Mutating a nanobody against a HIT family hydrolase

The target was a HIT family diadenosine tetraphosphate hydrolase from Bacteroidota: MSIFTKIINGEIPSYKILEDEKHLAFLDVRPLKEGHVLCVPKKENDYIFDLTDSELSDLMIFSKKVALALKKSISCNRIGVAVVGLEVPHTHVHLVPIDEIADLNFEQKRPEFSQEAFQNTAEKIRQNFDKK

The starting nanobody, numbered sequentially along its chain, was: EVQLVESGGRLVRTGGSLRLSCAASGFTSSIIANGWFRQAPGKEREVVAMIWKDTGITIHADFVKGRFTISRDNAKNTVYLQMNSLKPEDTAVYYCAALDRGSTGKPELYWGQGTQVTVSS

This is the structural model for those sequences.
């Protein structure tokens, strides 16, 4: 059982952003930038390309919905998207507010944020769903 | 093998405060987070708070609403739960937990034996 499955099941807490029947989005607690979000399917699958076409499509559509809200919430040039999967054997899409390529560098020194900052960021993103 | 020993649970009156401690011993280098969970009679065990070892980031359950604060003393491998403004519904067995990195990114939770907290009206 992966750490993300423990988060989905409520065994480990998270700063939740969005949830539907098949997916969960939450803040990465080791973020590259403020507003680094992980989008995961609830079905535990290691390698993203072992998903069926339908599962992959649904995940990316869910991720787009989150990315649109995230872009409204954090001042940035765009939302960077990455799939790596070497640390956690559970498919996850990284959504990172970026201004330059180096912002999407997983080897960088991670910025530090307070619990209050995480709470505020999560709330901003939640408030920007369905905004026009 | 990691061992977790809770202490500090007792009977307190509504509105009171209590501090729980959890000492970790054994191999602790693979621990990535610590937490407090509780189980009231007839209910499932639920998370109260967690703290990540490397970043110090904390997450508290909504039902504690700033009344409880988790903290960690890295030098002593000890985790604390400061509980303020206690209510009768906080009555439960409180469990210390350690989240171990595990093999192959499949972390495991290790549990203490629990400490009883009882809040009287």
């Amino acid at each position: 059982m992966s750490i993300f499955t423990k988060i989905i099941n409520g065994e480990i807490p998270s700063y939740k952003i969005l949830e539907d029947e098949k997916h969960l989005a939450f803040l990465d607690v080791r973020p590259l930038k403020e507003g680094h979000v992980l989008c995961v399917p609830k079905k535990e699958n290691d390698y993203i390309f072992d998903l069926t076409d339908s599962e992959l499509s649904d995940l990316m559509i869910f991720s787009k919905k989150v990315a649109l809200a995230l872009k409204k919430s954090i001042s940035c040039n765009r939302i960077g998207v990455a799939v790596v999967g070497l640390e956690v054997p559970h498919t996850h899409v990284h959504l990172v507010p970026i201004d330059e390529i180096a912002d999407l560098n997983f080897e960088q020194k991670r910025p530090e944020f307070s619990q209050e900052a995480f709470q505020n960021t999560a709330e901003k993103i939640r408030q920007n769903f369905d905004k026009k | 093998e990691v061992q977790l020993v809770e202490s500090g649970g007792r009977l307190v009156r509504t509105g009171g405060s209590l501090r729980l401690s959890c000492a970790a011993s054994g191999f602790t280098s693979s621990i990535i987070a610590n937490g407090w969970f509780r189980q009231a009679p007839g209910k499932e065990r639920e998370v109260v708070a967690m703290i990540w070892k490397d970043t110090g980031i904390t997450i508290h359950a909504d039902f504690v609403k700033g009344r409880f604060t988790i903290s960690r003393d890295n030098a002593k491998n000890t985790v604390y739960l400061q509980m303020n403004s206690l209510k009768p519904e906080d009555t439960a067995v409180y469990y210390c937990a350690a989240l171990d990195r595990g093999s192959t990114g499949k972390p495991e939770l290790y549990w203490g034996q629990g400490t009883q907290v009882t809040v009287s009206s």

All structures and binding outcomes described here were predicted by computer rather than measured in an experiment.

1. With M50S+T58F in CDR2, predicted binding dropped sharply. The binder's M50 had rested against target I12 and P13, while T58 hydrogen-bonded to target Q115 and made a backbone hydrogen bond with Y15. The variant could not be placed reliably, so lost nonpolar packing and a lost hydroxyl were only possible causes. The starting design remained the current lead.

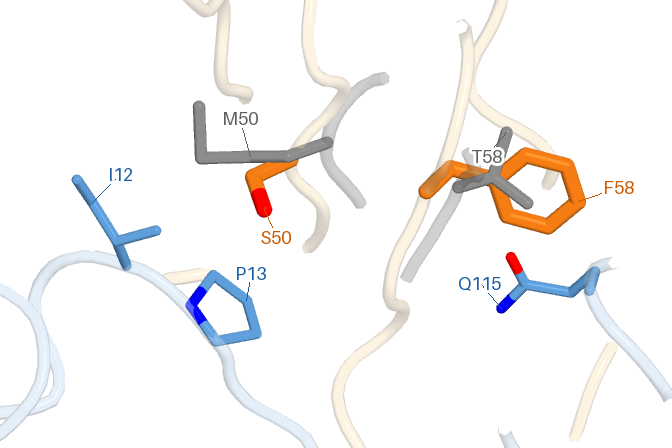
M50S+T58F beside target I12, P13 and Q115, with old side chains gray, new ones orange and target residues blue. Only one of the repeated predictions is pictured each time, with dashes for its possible hydrogen bonds; the text counts only contacts that most of the models share.

2. The L99I+P107Y variant underperformed the current lead in modelled binding and was set aside. In CDR3, L99 had contacted target I12, and P107 target I3. No dependable arrangement emerged, but the altered branching or the bulky ring may have fitted these isoleucines poorly.

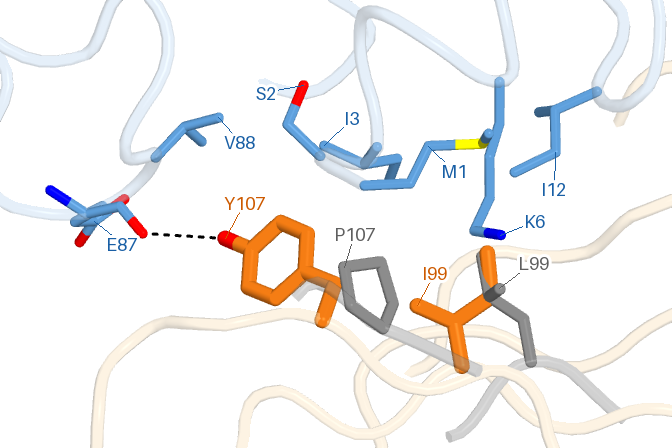
L99I+P107Y near target I3, K6 and I12.

3. Owing to M50A+D100G, the computed complex weakened greatly, and neither mutation was kept. The binder's D100 had no stable contact, whereas M50 had covered target I12 and P13. Alanine may have been too short, or glycine may have loosened CDR3; the uncertain structure could not distinguish these explanations.

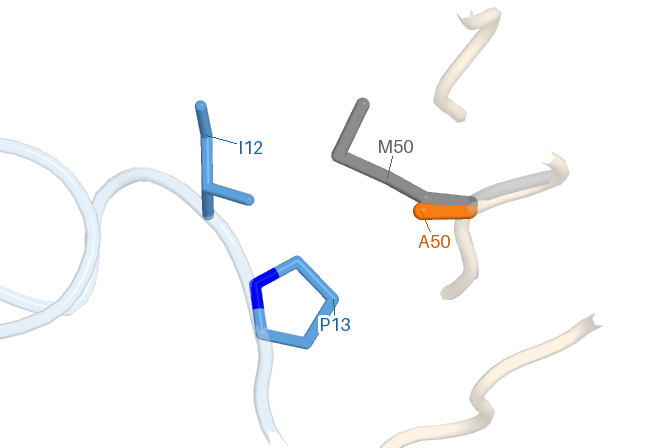
M50A overlaid on the earlier design's pose, with target I12 and P13.

4. The CDR2 and CDR3 pair I59M+T104F severely weakened predicted binding and was discarded. The binder's I59 had lain along target P13, S14 and Y15, while T104 only grazed target P89. The new contacts were unresolved, leaving both methionine's flexibility and phenylalanine's bulk as possible causes.

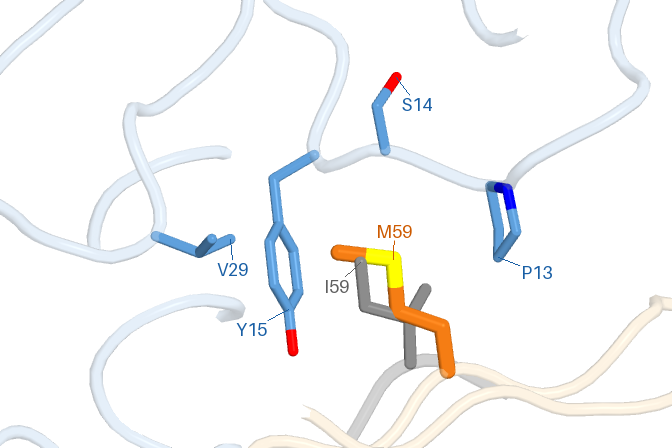
I59M with target P13, S14, Y15 and V29.

5. L99F+K106I strongly destabilized the modelled complex, so the current lead stood. Previously, L99 had met target I12 and K106 target P89. Although both replacements were hydrophobic, the variant found no convincing position, suggesting that nonpolar character alone was not enough.

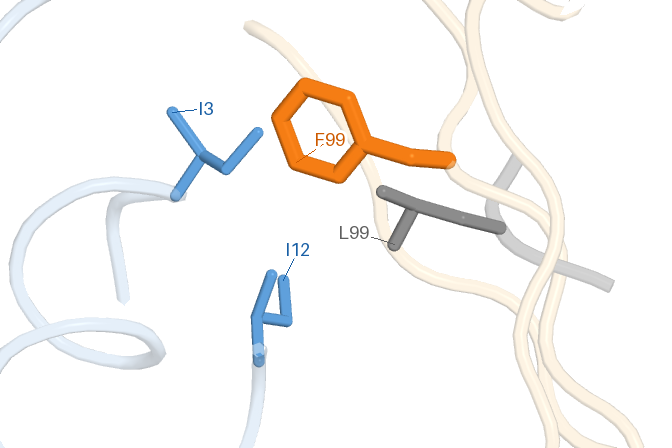
L99F with target I3 and I12.

6. Given I59N+G105R, expected binding fell steeply, and the pair was dropped. Polar asparagine replaced the isoleucine lying against target P13, S14 and Y15, and arginine replaced a glycine that had skimmed target S2, E87 and P89. Poorer packing or crowding was plausible, but the structure was too uncertain to show either.

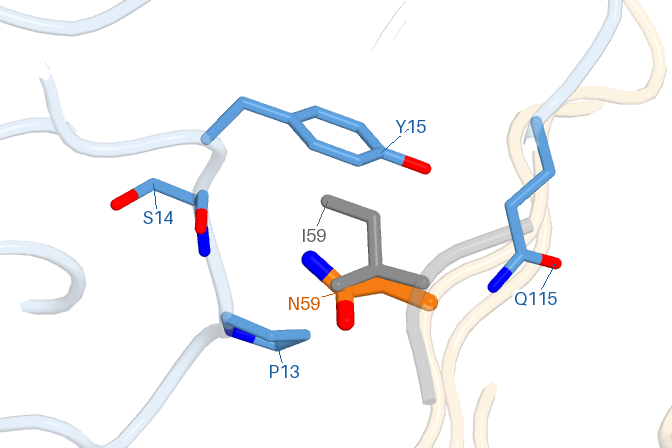
I59N with target P13, S14, Y15 and Q115.

7. The L99K+K106Y variant fell far short of the current lead in predicted binding and was not retained. It put a charge where leucine had met target I12, and a ring where lysine had met target P89. Burying a charge is usually costly, though without a reliable placement this explanation remained an inference.

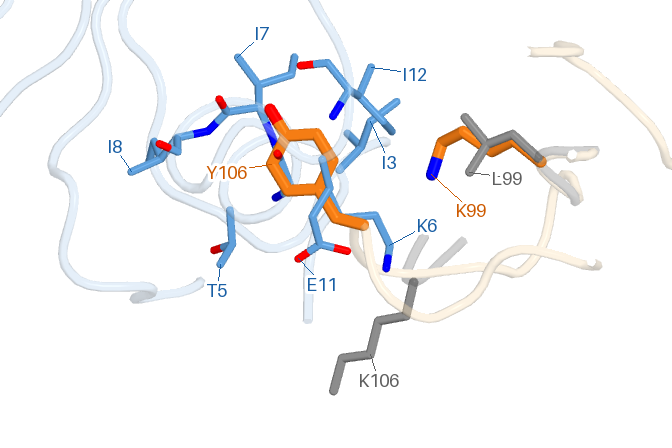
L99K+K106Y overlaid on the earlier design's pose, near target I3, K6, E11 and I12.

8. With S30G+M50A, the computed complex became much weaker and its geometry unclear, so the current lead was unchanged. S30, in CDR1, had made no lasting target contact. As in steps 1 and 3, binder position 50 had shrunk, hinting that target I12 and P13 needed a substantial partner, although a second mutation was present each time.

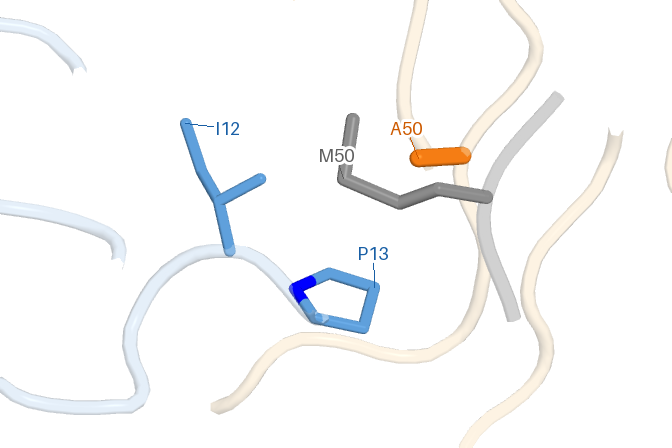
M50A with target I12 and P13.

9. In CDR3, L99F+P107R greatly weakened predicted binding and was rejected. The original residues had contacted target I12 and I3, respectively, and their replacements could not be located with confidence. Phenylalanine may have been too large, or arginine ill suited to a nonpolar partner.

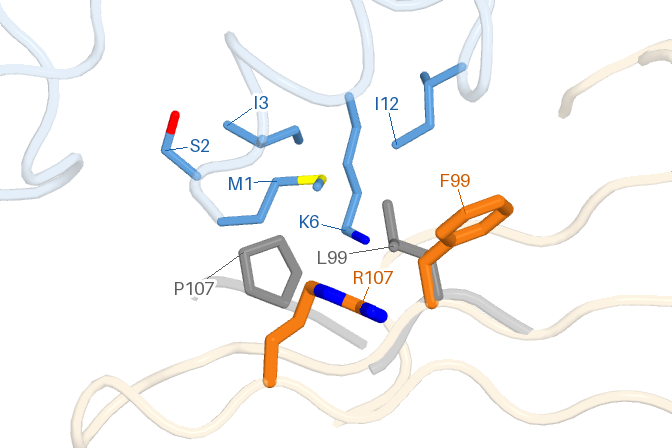
L99F+P107R overlaid on the earlier design's pose, near target I3, K6 and I12.

10. P107L alone strongly destabilized the modelled complex and was not carried forward. Proline had touched target I3, and leucine gave no trustworthy arrangement despite also being nonpolar. The position perhaps had little room for a larger side chain, consistent with the tyrosine and arginine variants.

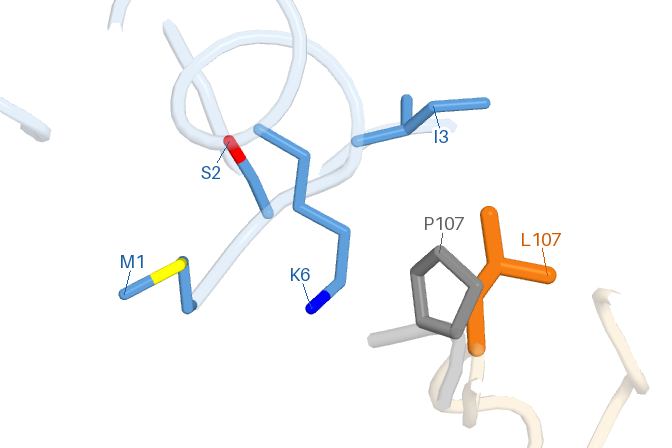
P107L overlaid on the earlier design's pose, with target M1, S2, I3 and K6.

11. With M50F, predicted binding rose, and this variant became the current lead. Phenylalanine kept methionine's contacts with target I12 and P13, and its broad, rigid ring probably covered them better. Elsewhere, target K6 gained packing from binder L99 and a backbone hydrogen bond with binder P107. Because the mutation came alone, the gain could be assigned to it.

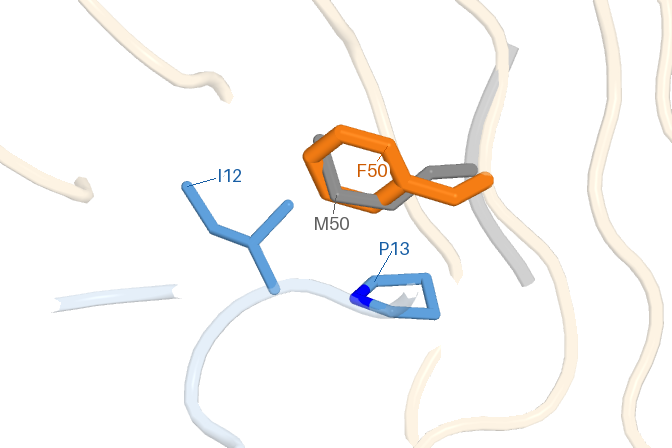
M50F with target I12 and P13.

12. The T58Y+K106R variant outperformed the current lead in computed binding and replaced it. Y58 preserved the backbone hydrogen bond with target Y15, and met target Q115 through both packing and a backbone hydrogen bond. K106 had by then only brushed target M1, whereas R106 formed a salt bridge with target E44 and leaned on P89. These gains apparently outweighed losing the contacts with target K6 and the hydrogen bond from binder H60 to Q115. Neither mutation could be credited separately.

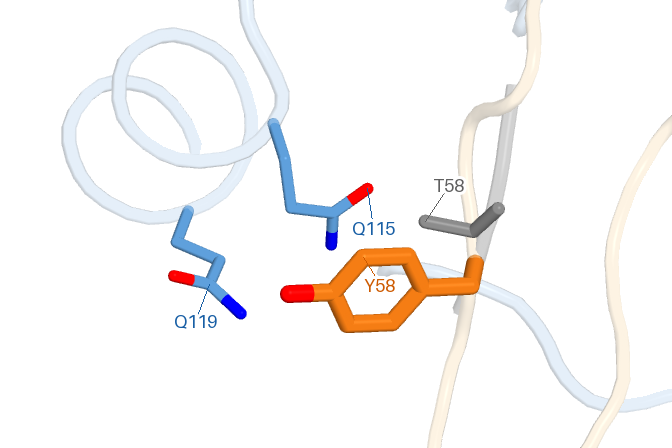
T58Y with target Q115 and Q119.

13. Owing to W52Y+G105P, the predicted complex weakened, and the pair was set aside. The binder's W52 had spanned target I3 and V29, but the smaller tyrosine reached only V29. P105 pressed against target P89, which glycine had merely grazed. Target I3 also lost binder P107 and gained L99, while binder E108 formed a salt bridge with target K6. Reduced aromatic coverage or a stiffened CDR3 may have cost more than the new contacts returned.

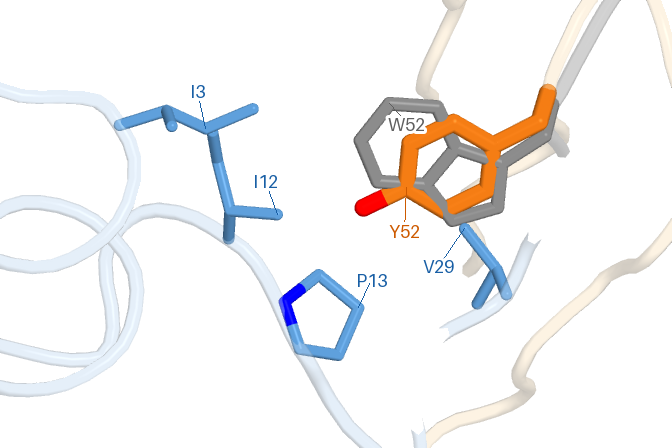
W52Y with target I3, I12, P13 and V29.

14. The CDR2 and CDR3 pair I59W+P107G strengthened modelled binding and joined the current lead. W59 lay against target P13 and Y15, giving up isoleucine's contact with S14. G107 only skimmed target I3 and K6, and binder W52 lost I3. However, binder R106 gained a backbone-to-backbone hydrogen bond with I3, and L109 settled against target E11. Tryptophan's broad face may have suited the proline and tyrosine rings, and glycine may have let CDR3 adjust, but their effects were not isolated.

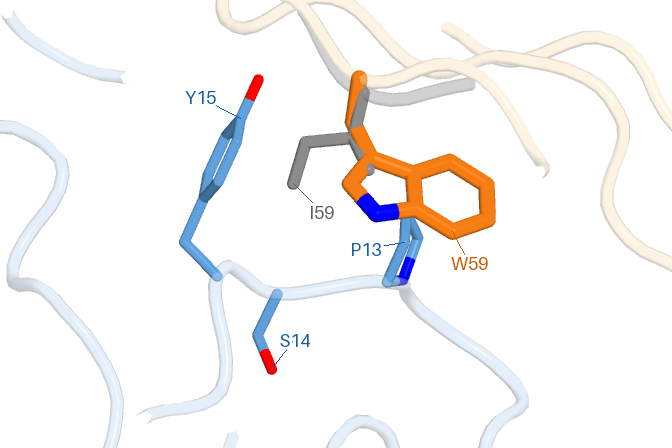
I59W with target P13, S14 and Y15.

15. Given F50I+I57L, predicted binding dropped, and the current lead was retained. I50 still touched target P13 but no longer reached I12, while L57 kept the contact with target F118 and added V29. Uncovering I12 was a plausible cause, in line with the other small replacements at position 50, though I57L could also have contributed.

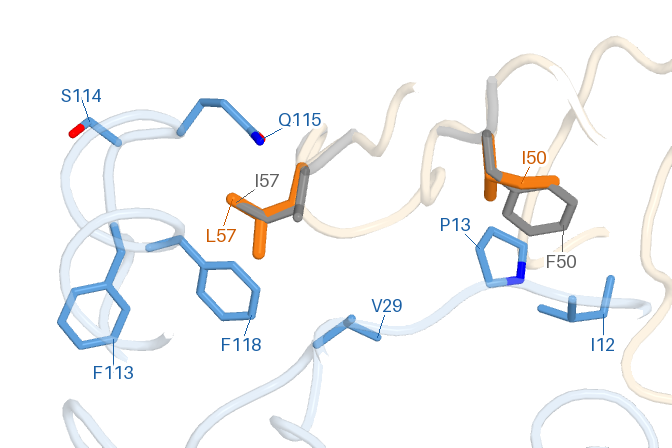
F50I+I57L near target I12, P13, V29 and F118.

The best design carried M50F+T58Y+I59W+K106R+P107G. Its interface was modelled with confidence, and its predicted binding was far better than that of the starting nanobody.

Its sequence was: EVQLVESGGRLVRTGGSLRLSCAASGFTSSIIANGWFRQAPGKEREVVAFIWKDTGIYWHADFVKGRFTISRDNAKNTVYLQMNSLKPEDTAVYYCAALDRGSTGRGELYWGQGTQVTVSS

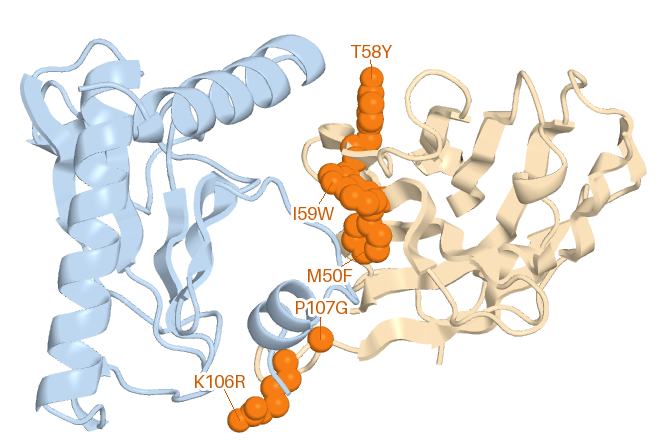
The whole final complex, with the target pale blue, the binder pale orange and side chains that differ from the start as orange spheres.

Overall, the predictions favored an aromatic CDR2 surface over the target loop containing I12, P13 and Y15. Binder F50 covered I12 and P13, W52 met P13 and V29, and W59 met P13 and Y15, while Y58 engaged Y15 and Q115. Binder V47, T55 and I57 supported them against target P13, R30 and F118, respectively. In CDR3, the predictions favored leucine at 99 against target I12, arginine at 106 within reach of target E44, and a compact residue at 107.

They disfavored variants with a smaller side chain at binder position 50, a bulky one at 107, methionine or asparagine at 59, any tested replacement of L99, or W52Y+G105P. Only M50F and P107L were tried alone, so the clearest preferences were for an aromatic ring at 50 and against leucine at 107.